# Nanobody design against a DUF2132 domain-containing protein

The target is a DUF2132 domain-containing protein, and the sequence shown may be just one domain of it. Its site is a mostly helical surface that mixes acidic side chains with aromatic and small nonpolar ones. The binder is a 124-residue nanobody (VHH).

Target sequence: MSKEQPNNPLHGIKLATILEELYLEYGWEELGYALNINAFKNNPTYKSSLKFLRTTPWAREKVEKFYLKNMID

Starting nanobody: QVQLVESGGGLVQAGGSLRLSCAASRRTSNIGYTAWFRQAPGKEREFVAKIRVTIGFKTYGDSVKGRFTISRDKGKNTVYLQMDSLKPEDTAVYYCAARYRRGSLDSPDDVDYWGQGTQVTVSS

All structures and effects on binding described here are computed, with none measured in the lab. Numbering runs sequentially along each chain and follows no antibody scheme.

At the start, the binder's CDR2 loop places R52, T54, I55 and F57 against the target, around its Y26 and E30. From CDR1, binder Y33 hydrogen-bonds to target E30, while R101 and R102 in CDR3 form salt bridges with target E25. Each trial is made on, and compared with, the current lead, the best design up to that point.

## Trial 1: Position 55 in CDR2

Swapping I to F at position 55 is predicted to weaken binding. The isoleucine rests against target Y26, E30, A34 and F66, whereas the variant cannot be placed on the target with confidence. A rigid aromatic ring may be too bulky for this spot. I55 stays.

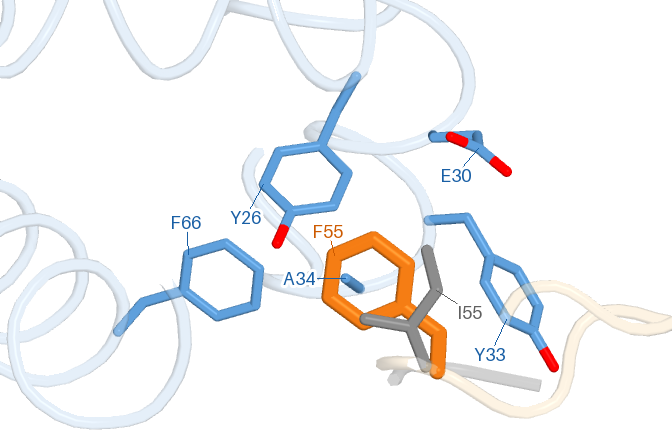
I to F at position 55 near target Y26, E30, Y33, A34 and F66, with the old side chain gray, the new one orange and target residues blue. Dashes in these pictures mark polar contacts in a single prediction; the text follows the consensus of the predictions, so the two can differ.

## Trial 2: Position 33 in CDR1

With Y to P at position 33, the design ranks lower. The binder's tyrosine hydrogen-bonds to target E30, and the variant has no reliable bound structure. Proline cannot donate that bond and may also distort the loop, so either effect could be responsible. The swap is dropped.

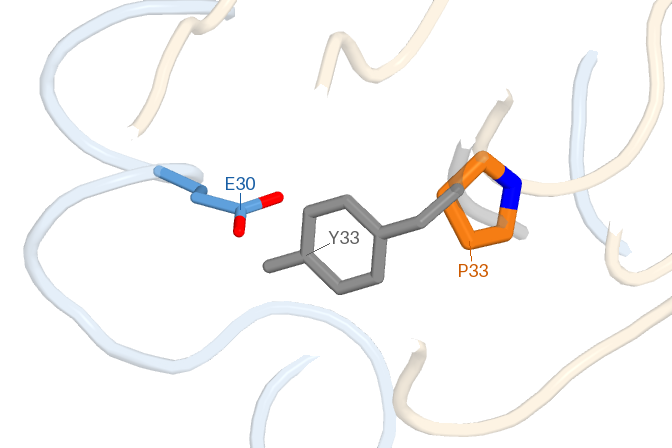
Y to P at binder position 33, with target E30.

## Trial 3: Position 54 in CDR2

The swap T to N at position 54 is computed to be favorable. Threonine hydrogen-bonds to target Y26. Asparagine keeps that bond, packs against Y26 and adds a hydrogen bond to target N70. Its amide reaches farther and can both donate and accept, which probably lets it link the two residues. This design becomes the current lead.

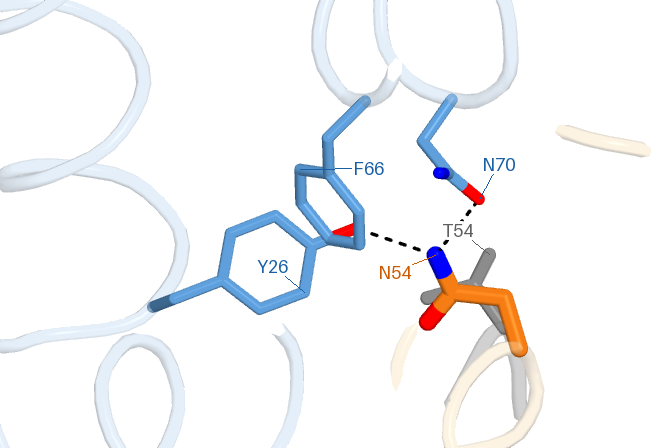
T to N at position 54, with target Y26, F66 and N70.

## Trial 4: Positions 54, 57 and 111

Together, N to T at position 54, F to Y at position 57 and V to I at position 111 rank far lower. No dependable binding geometry emerges. The first swap undoes the previous gain, the second adds a hydroxyl to a ring lying against target E29, E30 and Y33, and the third alters a CDR3 residue with no stable target contact. Their shares cannot be separated, and none is kept.

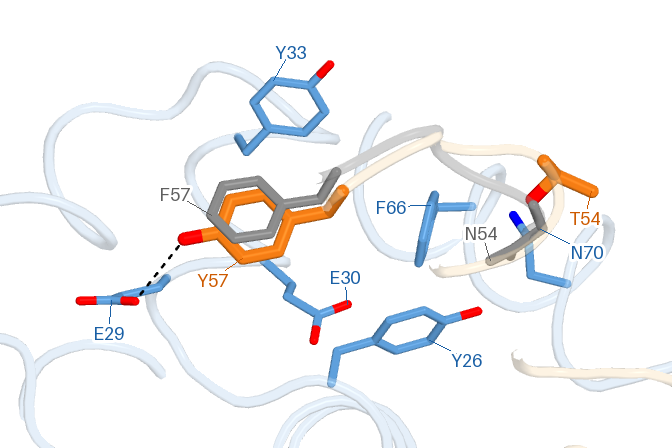
F to Y at position 57 and N to T at position 54, with target Y26, E29, E30, Y33, F66 and N70.

## Trial 5: Position 102 in CDR3

After R to G at position 102, the nanobody is predicted to bind more tightly. Arginine offers target E25 both a salt bridge and a backbone hydrogen bond, and glycine retains only the latter. Exposed salt bridges often contribute little, and glycine's flexibility may help the loop settle against the target. G102 joins the current lead.

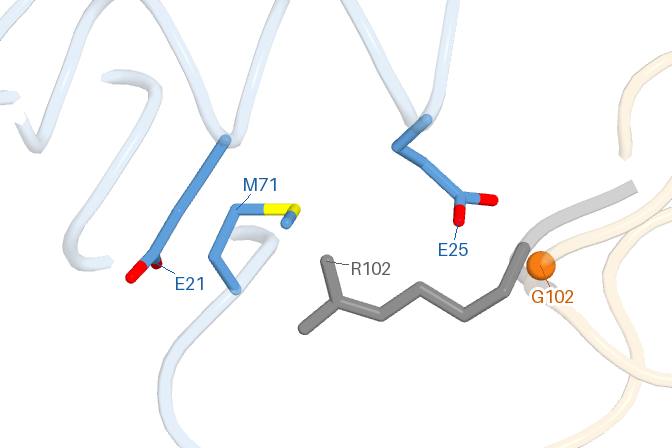
R to G at position 102, with target E21, E25 and M71.

## Trial 6: Position 99 in CDR3

Changing R to G at position 99 is computed to be strongly unfavorable. Neither residue touches the target consistently, but binder R101 loses its salt bridge to target E25. R99 may support the shape of CDR3, though the contacts alone do not establish why the drop is so large. R99 is retained.

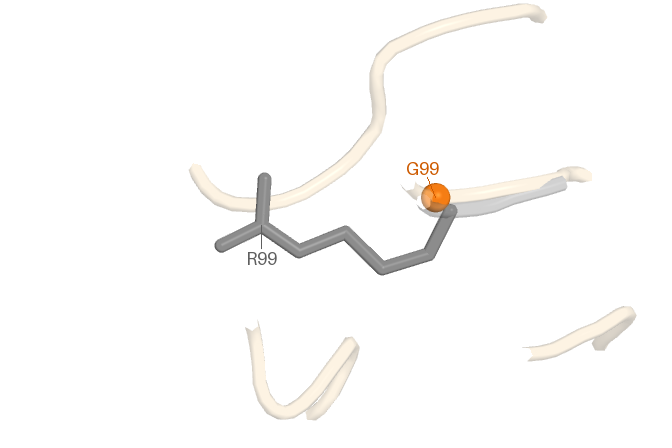
R to G at position 99, with no target residue close enough to be drawn.

## Trial 7: Position 107 in CDR3

S to T at position 107 leaves the ranking essentially unchanged. Both small hydroxyl residues lack lasting contact with the target. The salt bridge from binder R101 to target E25 disappears here too, so its loss is unlikely to explain trial 6 by itself. The current lead keeps S107.

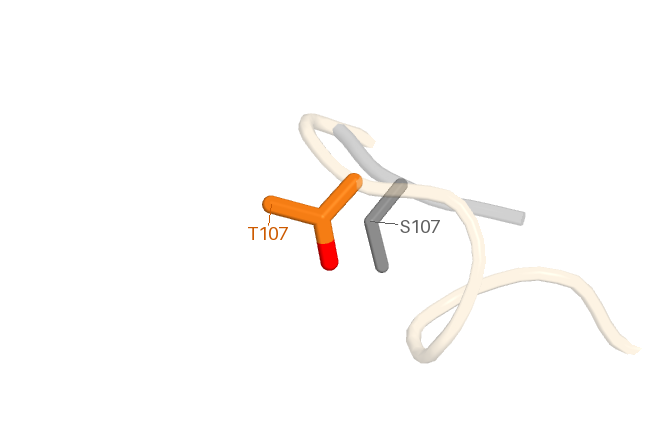
S to T at position 107, with no target residue within drawing range.

## Trial 8: Positions 32, 110 and 112

The design combining G to A at position 32, D to E at position 110 and D to N at position 112 ranks higher. In CDR1, A32 now grazes target E25, while the two CDR3 positions still make no sustained contact. Binder N54 stops packing against target Y26, and binder R101 loses its bridge to E25.

These contacts do not explain the gain. Alanine might steady its loop, or shedding a negative charge might suit the acidic site, but no swap is isolated. All three enter the current lead.

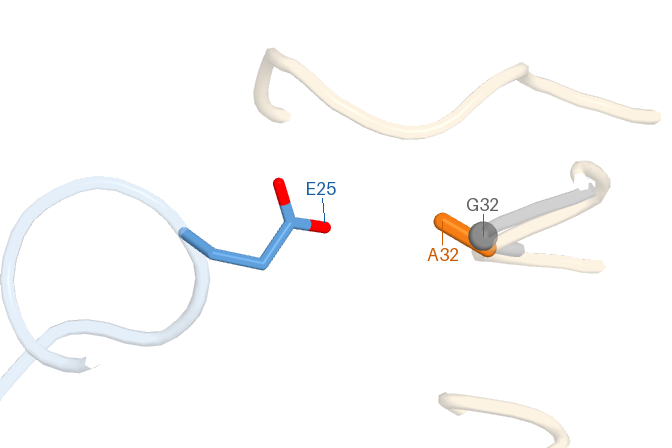
G to A at position 32, with target E25.

## Trial 9: Position 101 in CDR3

With R to L at position 101, binding is predicted to be much weaker. In the current lead, this arginine lies against target E25, hydrogen-bonds to the backbone of N70 and forms a salt bridge with D73. Leucine can make neither polar interaction, which may be why the variant's placement is uncertain. R101 stays.

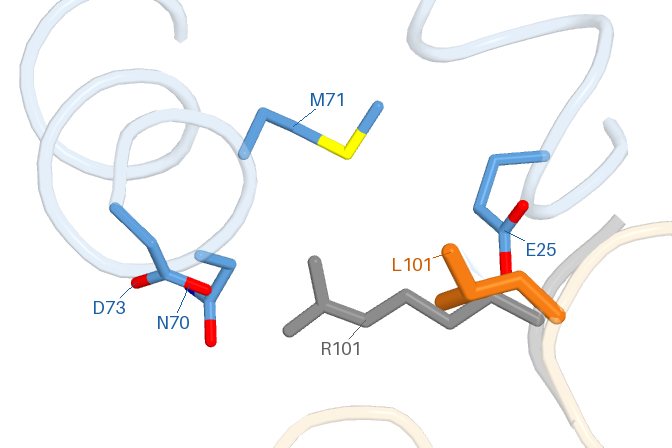
R to L at position 101, with the variant overlaid on the earlier design's pose beside target E25, N70, M71 and D73.

## Trial 10: Positions 52, 55 and 56

The set R to S at position 52, I to T at position 55 and G to A at position 56 is computed to be highly unfavorable. It yields no trustworthy complex. Serine cannot reproduce R52's salt bridges to target E25 and E30, and threonine brings polarity to I55's contact with target A34 and F66. Alanine restricts the backbone where G56 just brushes target Y33. Any of these could contribute, and all are discarded.

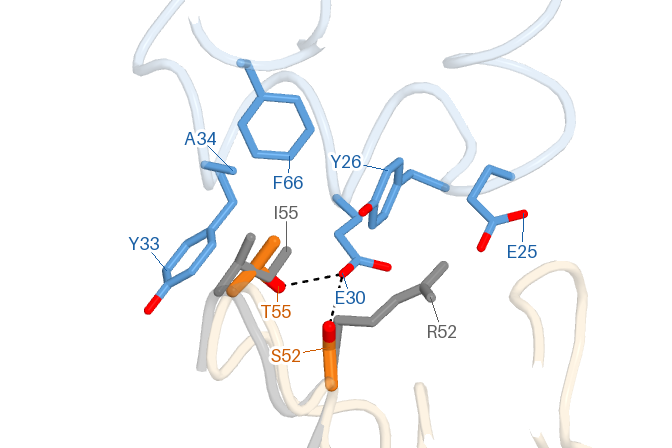
I to T at position 55 and R to S at position 52, with target E25, Y26, E30, Y33, A34 and F66.

## Trial 11: Position 54 in CDR2

The variant with N to D at position 54 ranks lower. Aspartate keeps the hydrogen bond to target Y26 and packs against it, and binder R101 regains its bridge to target E25, but the bond to target N70 is gone. Threonine also lacks that bond, which suggests it underlies asparagine's advantage. Extra negative charge may hurt as well. N54 remains.

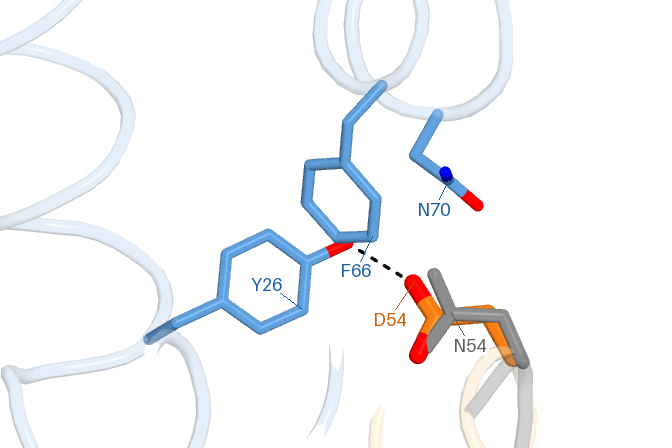
N to D at position 54, with target Y26, F66 and N70.

## Trial 12: Position 102 in CDR3

Swapping G to R at position 102 is computed to be unfavorable. In place of glycine's backbone hydrogen bond to target E25, arginine packs against E25 and Y26 and bonds to the Y26 backbone. Meanwhile, binder R101 no longer rests on E25, so the bulky side chain may be displacing its neighbor. The result agrees with trial 5, and G102 is kept.

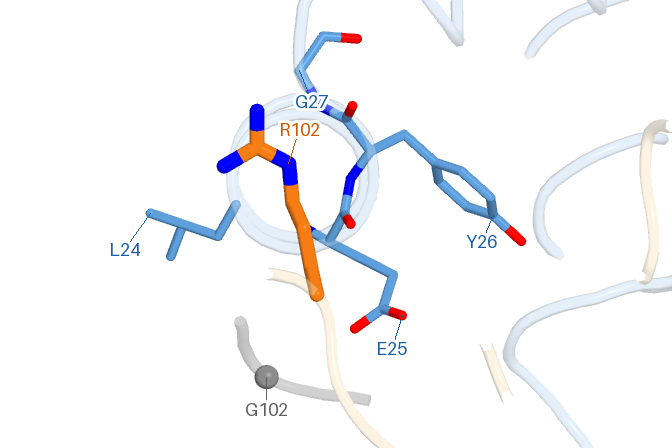
G to R at position 102, with the old binder overlaid on the new pose beside target L24, E25, Y26 and G27.

## Trial 13: Positions 29, 56 and 102

With S to P at position 29, G to S at position 56 and G to S at position 102, the nanobody is predicted to bind far more weakly. P29 loses serine's faint contact with target D73, while S56 skims target Y33 as glycine does. S102 packs against target E25 and bonds to its backbone, and binder R101 again loses its packing there. All three swaps limit backbone freedom, a possible cause that cannot be pinned on any one. None is carried forward.

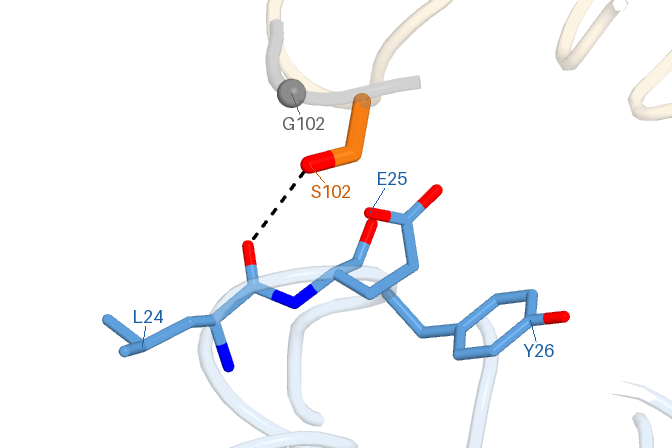
G to S at position 102, with the old binder overlaid on the new pose beside target L24, E25 and Y26.

## Trial 14: Positions 52, 55 and 57

Combining R to M at position 52, I to R at position 55 and F to R at position 57 ranks much lower. The model finds no convincing way to seat this variant. Methionine lacks the charge that pairs R52 with target E25 and E30, and the new arginines replace nonpolar side chains that lie against the helical surface. Positive charge probably needs precise placement even on an acidic site, though the swaps are not separated. The current lead stands.

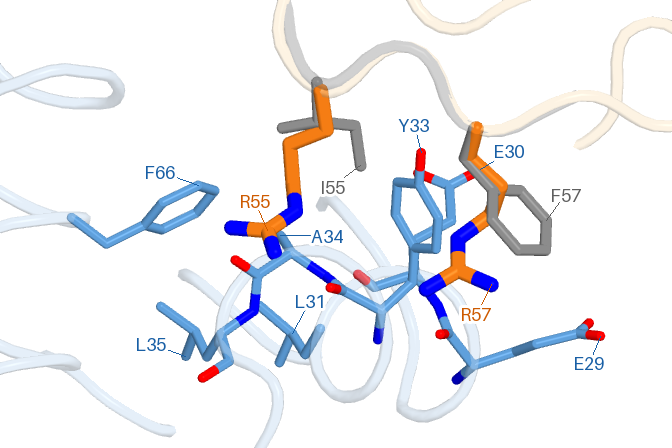
I to R at position 55 and F to R at position 57, with the variant overlaid on the earlier design's pose beside target E29, E30, L31, Y33, A34, L35 and F66.

## Trial 15: Position 101 in CDR3

R to A at position 101 is predicted to weaken binding sharply. Alanine has neither the reach nor the chemistry for arginine's contacts with target E25, N70 and D73, and the bound arrangement is unresolved. Since leucine also ranks far lower, the position seems to need arginine's long, charged side chain. The swap is set aside.

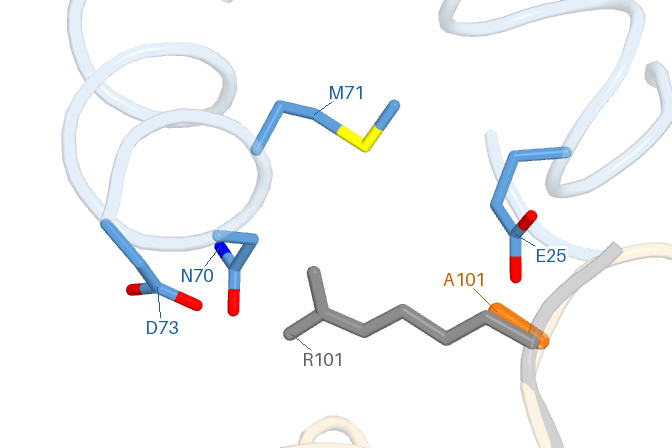
R to A at position 101, with the variant overlaid on the earlier design's pose beside target E25, N70, M71 and D73.

## Trial 16: Position 55 in CDR2

The swap I to L at position 55 is computed to be very unfavorable. Isoleucine sits against target E30, A34 and F66, but no credible complex is found with leucine. The two are alike in size and hydrophobicity and differ in where they branch. Together with the phenylalanine result, this points to a need for a particular shape. I55 is retained.

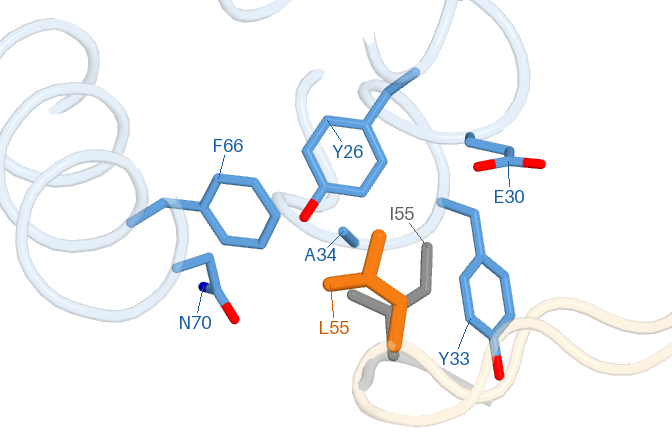
I to L at position 55, with the variant overlaid on the earlier design's pose beside target Y26, E30, Y33, A34, F66 and N70.

## Trial 17: Position 52 in CDR2

With R to Y at position 52, the design ranks far lower. Arginine forms salt bridges with target E25 and E30, bonds to the E25 backbone and packs against both glutamates and Y26. The variant cannot be positioned reliably, plausibly because neutral tyrosine cannot pair with the two acids. R52 stays.

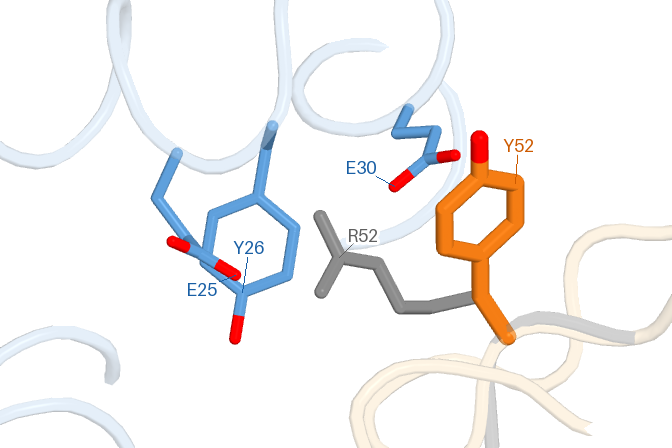
R to Y at position 52, with the variant overlaid on the earlier design's pose beside target E25, Y26 and E30.

## The final design

The best design comes from trial 8. It carries G to A at position 32, T to N at position 54, R to G at position 102, D to E at position 110 and D to N at position 112. It is predicted to bind much more tightly than the starting nanobody, with moderate confidence in the modelled interface.

Final nanobody: QVQLVESGGGLVQAGGSLRLSCAASRRTSNIAYTAWFRQAPGKEREFVAKIRVNIGFKTYGDSVKGRFTISRDKGKNTVYLQMDSLKPEDTAVYYCAARYRGGSLDSPDEVNYWGQGTQVTVSS

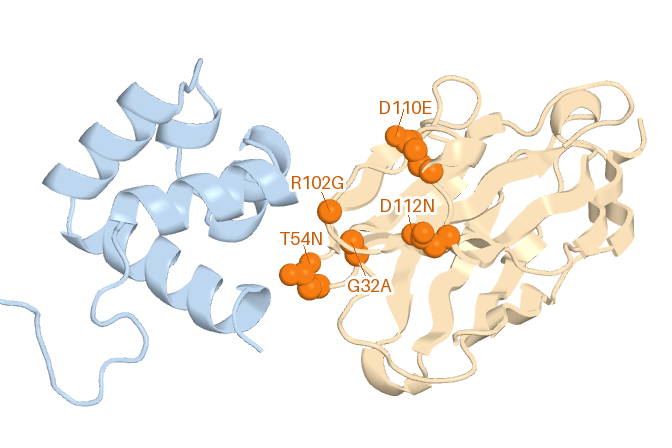
The whole final complex, with the target pale blue, the binder pale orange and side chains that differ from the start shown as orange spheres.

## What this target wants from a binder

The predictions favor two well-placed arginines on the binder: R52 between target E25 and E30, and R101 reaching target D73 and the N70 backbone. They prefer a neutral amide at binder position 54 to link target Y26 and N70, isoleucine at 55 against target A34 and F66, and glycine at 102 beside target E25. Binder Y33 supplies a hydrogen bond to target E30. Binder F57 provides a nonpolar ring against target E29, E30 and Y33, although it is never changed alone.

The computed results argue against uncharged residues at binder positions 52 and 101, an acid at 54, leucine or phenylalanine at 55, proline at 33 and arginine at 102. They also favor keeping R99 over glycine, even though it has no stable contact with the target.